The starting design was a nanobody set against a largely helical face of an ArsR/SmtB family transcription factor from Micromonosporaceae.

Target sequence: MAESDRSATNEPIDTAAAVLQALASPIRLRIVLDVIDQEATAGELAERLGVGYTTLAKHLRHLRVAGLVRRRRSANHVRYVATPSAVLLVRAIFVTTGPDGEHGTQVRGALPRH

Starting nanobody: QVQLQESGGGLEQPGGSLRLSCATSGVDFRIILMGWYRQAPGKQRELVATFASSDHTQYADFVEGRFTISRDNAKNTVYLQMNGLRPEDTAVYYCHALIRLLKSGPFGQYWGQGTQVTVSS

Both chains are numbered sequentially, without an antibody numbering scheme. The binder's Arg30 (CDR1) and Arg100 (CDR3) formed salt bridges to the target's Asp37, and Arg100 also reached Asp34. The binder's Leu33, Met34, Tyr37, Thr50 and His96 gathered around the target's Arg91. CDR2 lay along target residues Ile36, Pro84, Val87 and Leu88, while CDR3 covered the target's Leu33, Phe94 and Val95. All structures and binding outcomes here came from a predictive model, not from measurement. Each step made substitutions in the incumbent, the best design up to that point.

The first step, Asp55Val + Ser104Thr, left predicted binding about the same. In CDR2, Val55 rested on the target's Val87, where the aspartate had found no stable partner. However, the binder shifted, its Gln58 left target Leu88, and Thr104 lost the serine's faint touch on target Arg48. The starting design remained the incumbent.

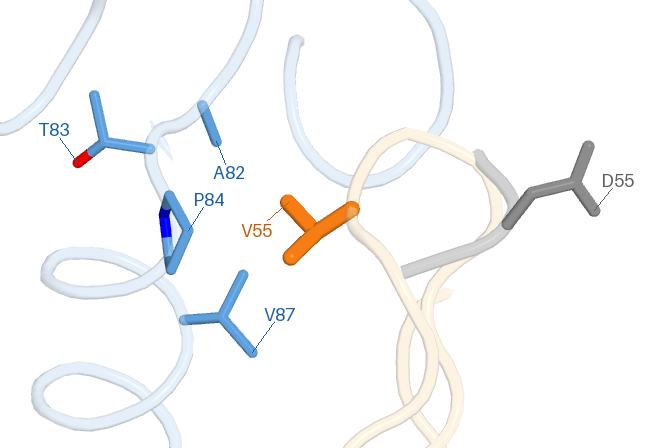
Asp55Val near target Pro84 and Val87, with the old binder laid onto the new pose, the old side chain gray, the new one orange and target residues blue. These views use one predicted model apiece and draw its polar contacts as dashes; only those that persist from model to model count as bonds in the text.

Phe107Tyr performed on a par with the incumbent in silico and was not kept. Either CDR3 ring leaned on the target's Leu33, so the added hydroxyl apparently offered little. The binder's Arg100 lost its bridge to target Asp37 without an evident net cost.

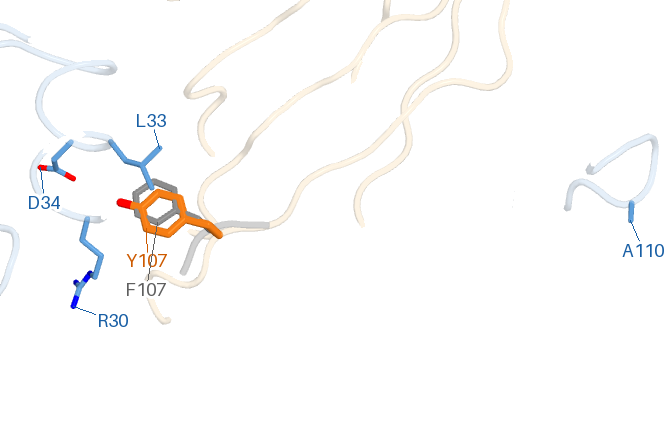
Phe107Tyr with target Arg30, Leu33 and Asp34.

With Ala52Ser, predicted binding again held level, and the alanine stayed. This CDR2 residue had only grazed target Ile36 and Val87. Serine grazed Val87 alone and found no hydrogen bond to the target, while a shift took the binder's His56 off Val87.

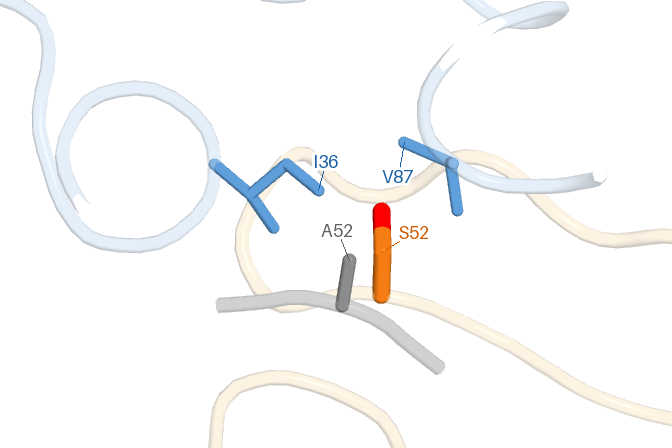
Ala52Ser with target Ile36 and Val87.

Gly35Pro + Ser104Asp made no clear difference in silico and was set aside. Proline pressed against target Arg91 more fully than glycine had, while Asp104 only skimmed target Arg48, forming no salt bridge. The binder's Ile32 and Ser53 let go of target Asp37 and its Gln58 left Leu88, perhaps offsetting the new packing.

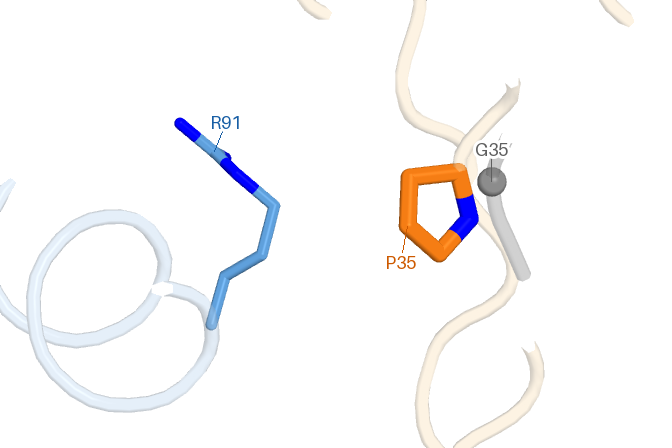
Gly35Pro with target Arg91.

Leu33Tyr, in the binder's CDR1, was predicted to weaken binding and was discarded. Leucine had fitted against target Ile36 and Arg91, but the tyrosine variant could not be placed reliably. The ring may have been too bulky for this spot.

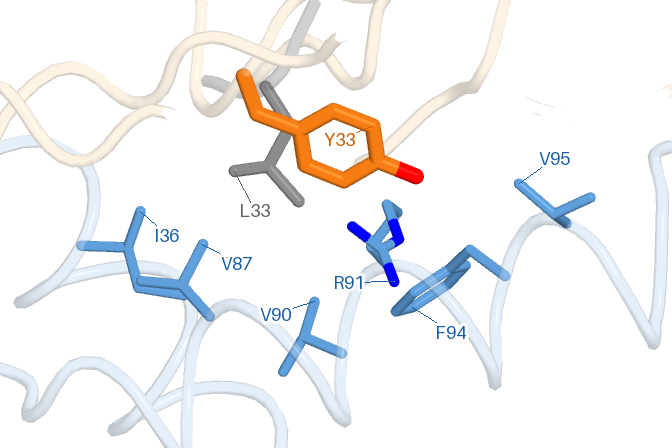
Leu33Tyr with target Ile36, Val87, Arg91 and Phe94.

Next door, Ile32Tyr underperformed in silico and was also dropped. Isoleucine had rested on target Ile36 and Asp37. With tyrosine the binding geometry was uncertain, so crowding is only a possible explanation.

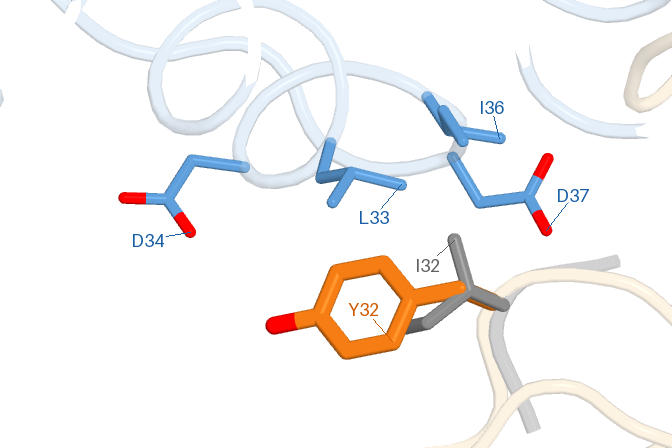
Ile32Tyr with target Leu33, Asp34, Ile36 and Asp37.

Gly108Trp left predicted binding essentially unchanged and was not adopted. Neither residue at this CDR3 position engaged the target consistently, so the extra bulk supplied no lasting contact. As the binder moved, its Ala52 met target Val87 and its Phe107 met target Arg30, but its Gln58 left Leu88.

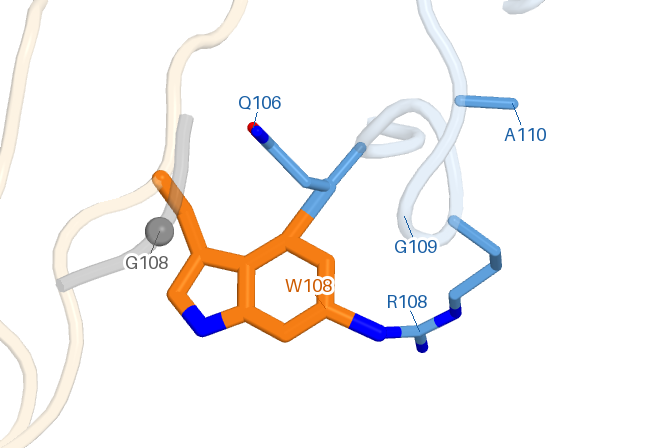
Gly108Trp with target Gln106, Arg108 and Ala110.

Leu33Thr was predicted to strengthen binding and became the incumbent. Threonine gave up the leucine's contact with target Ile36 but lay against Arg91, hydrogen bonding to it through both side chain and backbone. The binder's Leu98 also settled onto Arg91. Arginine has a polar tip on a hydrocarbon stem, and threonine's hydroxyl and methyl can complement both. Together with the tyrosine result, this suggested a site suited to a small, partly polar residue.

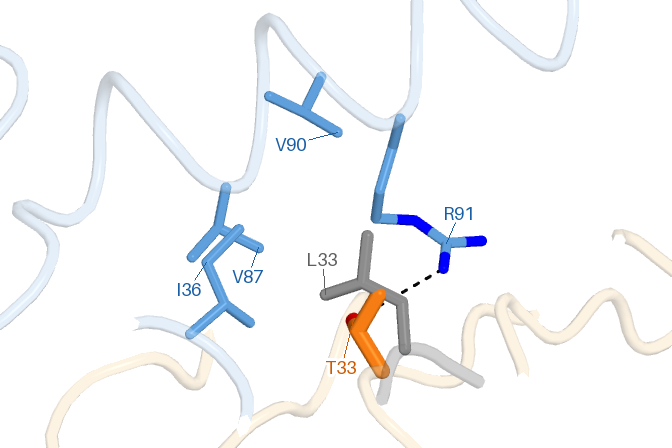
Leu33Thr with target Ile36, Val87, Val90 and Arg91.

After Arg30Met + Tyr110Arg, predicted binding was similar and the incumbent stood. The binder lost Arg30's salt bridge to target Asp37 and Tyr110's packing on target Gln106, and neither replacement found a stable partner. Its Thr33 also loosened from target Arg91, but its Met34 and Thr50 gained hydrogen bonds there, possibly compensating.

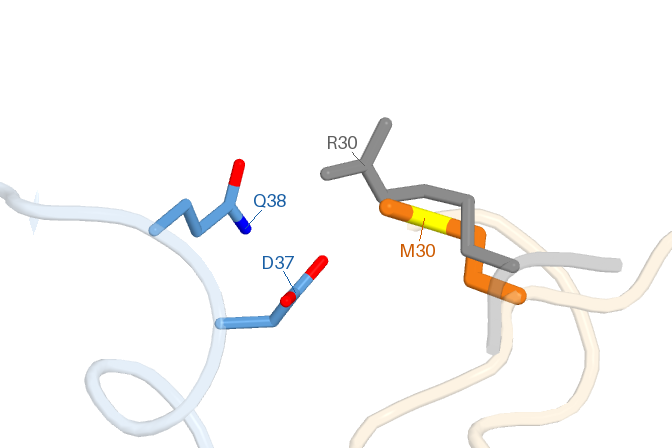
Arg30Met with target Asp37 and Gln38.

His56Gly + Ser104Thr matched the incumbent in silico without displacing it. Histidine had hydrogen bonded to the backbone of target Ala82 and covered Ala82, Thr83, Pro84 and Val87. Glycine did none of this and Thr104 stayed clear of the target, although the binder's Asp55 now met Pro84. A well-connected side chain thus appeared dispensable, at least in this pairing.

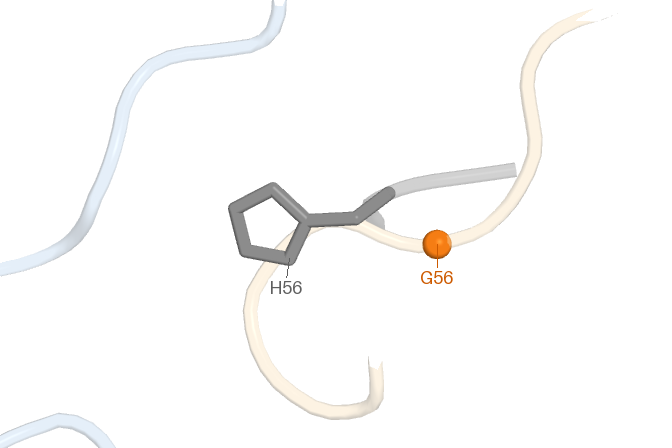
His56Gly, with the old binder laid onto the new pose and no target residue near enough to draw.

Leu101Ile had little effect on predicted binding and was not retained. Neither isomer held a contact with the target from this CDR3 position, although the binder shifted and its Gln109 reached target Pro99.

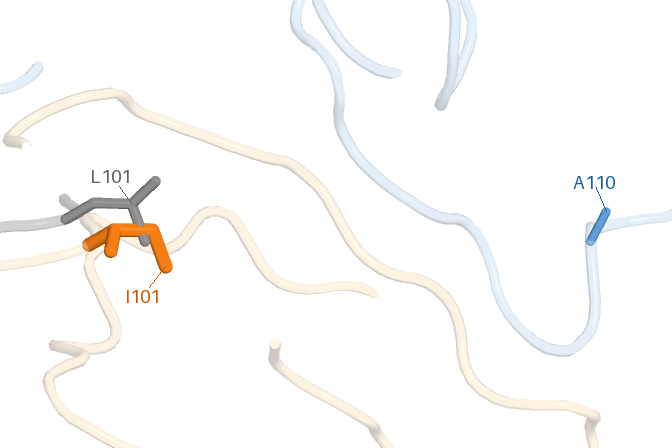
Leu101Ile with target Ala110.

For Arg100Trp, predicted binding was far weaker, and the arginine stayed. It had bridged to target Asp34 and Asp37, whereas tryptophan merely brushed target Leu33. The binder's Arg30 and Ile32 also lost hold of Asp37, and new contacts from its Thr50 and Ala52 did not make up the difference. An uncharged ring cannot pair with carboxylates, so the positive charge had probably anchored the binder to this acidic patch.

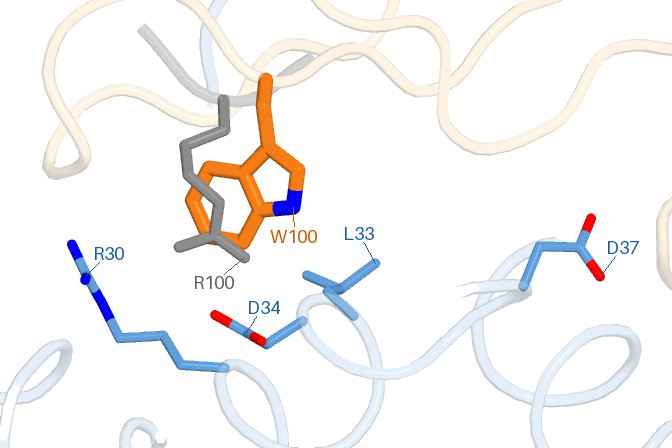
Arg100Trp with target Leu33, Asp34 and Asp37.

Asp55Val, now alone and on the Thr33 background, outperformed the incumbent in silico and replaced it. The contacts did not explain why: valine only grazed target Pro84, while the binder's Ile32 and Leu98 lost packing on target Asp37 and Arg91, respectively. Removing an unpaired charge beside a nonpolar surface may have helped. The neutral result in the first step could reflect either the different background or the accompanying Ser104Thr.

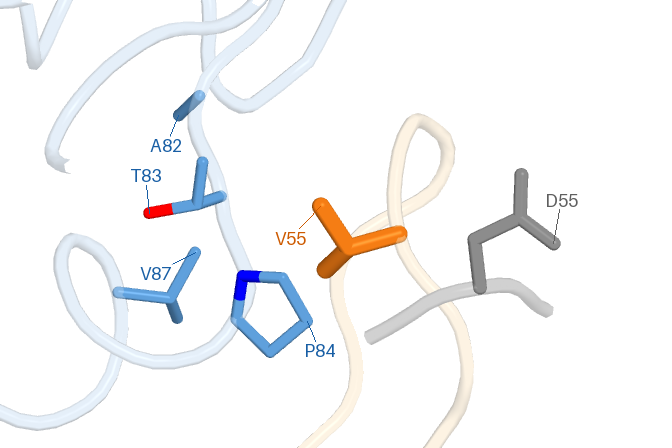
Asp55Val with target Ala82, Thr83, Pro84 and Val87.

Predicted binding was stronger with Ser54Thr + Pro106Thr, and both were carried forward. Ser54 had made no lasting contact, but Thr54 hydrogen bonded to the backbone of target Ile36 and nestled against Ile36, Asp37, Gln38 and Val81. The binder's Val55 settled on target Pro84, and its Leu98 returned to Arg91. CDR3 position 106 stayed off the target before and after. The contacts pointed toward Thr54, but the pair was not separated, and removing a proline can reshape a loop.

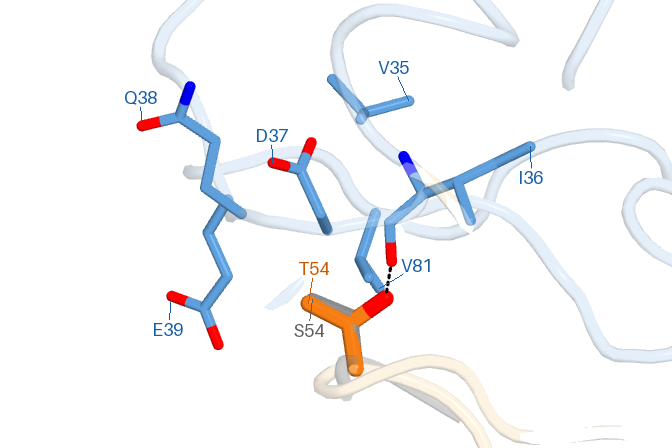
Ser54Thr with target Ile36, Asp37, Gln38 and Val81.

Gln58Ile was predicted to weaken binding and was rejected. Isoleucine preserved the packing on target Pro84 and Leu88 but could not reproduce glutamine's hydrogen bond to the Pro84 backbone. The binder's Ser53 and Thr54 also lost their bonds to the target backbone, suggesting that the amide had helped hold CDR2 in register.

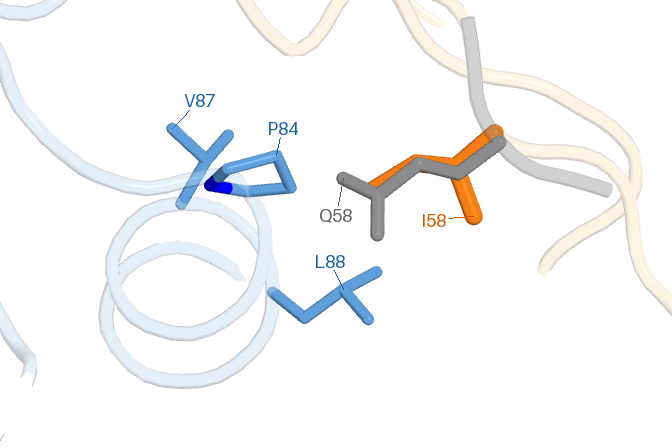
Gln58Ile with target Pro84, Val87 and Leu88.

Tyr110Asp underperformed in silico, leaving the incumbent in place. It exchanged the tyrosine's packing on target Val107 for a salt bridge to target Arg108, and the pose moved. An exposed salt bridge may repay little of the cost of shedding water. Lost packing alone was an incomplete explanation, since arginine here had been tolerated alongside Arg30Met.

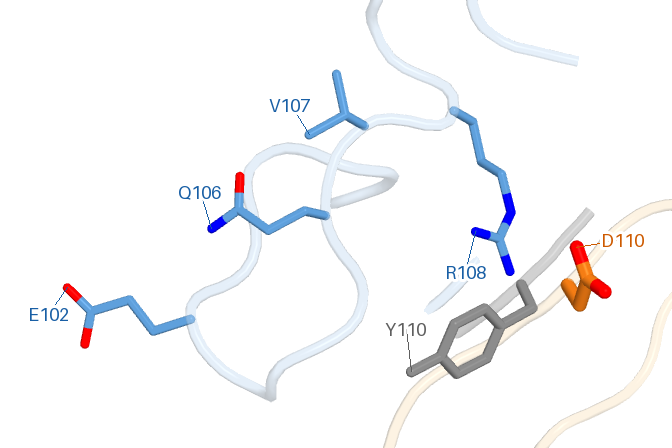
Tyr110Asp with target Gln106, Val107 and Arg108.

The best design overall carried Leu33Thr + Ser54Thr + Asp55Val + Pro106Thr. Its predicted binding was far stronger than that of the starting design, and its interface was modelled with moderate confidence.

Final nanobody: QVQLQESGGGLEQPGGSLRLSCATSGVDFRIITMGWYRQAPGKQRELVATFASTVHTQYADFVEGRFTISRDNAKNTVYLQMNGLRPEDTAVYYCHALIRLLKSGTFGQYWGQGTQVTVSS

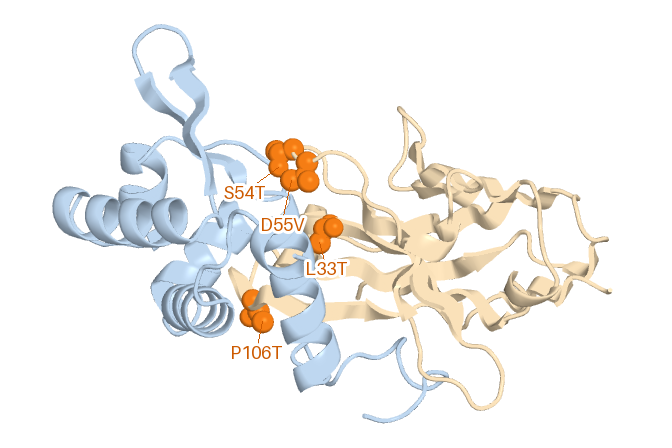
The whole final complex, with the target pale blue, the binder pale orange and the side chains that differ from the start as orange spheres.

For this target, the predictions favor a positive charge at binder position 100, facing target Asp34 and Asp37, and a small hydroxyl-bearing residue at 33, joining the binder's Tyr37 and His96 in hydrogen bonding to target Arg91. In CDR2, they favor valine over aspartate at 55, beside target Pro84 and Val87, and a residue at 58 that both packs and hydrogen bonds. Threonine at 54 fits the target's Ile36 loop, though its benefit was seen only together with Pro106Thr. The binder's Leu98, Phe107 and Trp111 provide nonpolar cover for target Phe94, Leu33 and Val95, respectively, but their necessity was not tested. The predictions argue against tyrosine at binder positions 32 and 33, tryptophan at 100, isoleucine at 58 and aspartate at 110, and showed no gain from the substitutions tried at the largely disengaged positions 101, 104 and 108.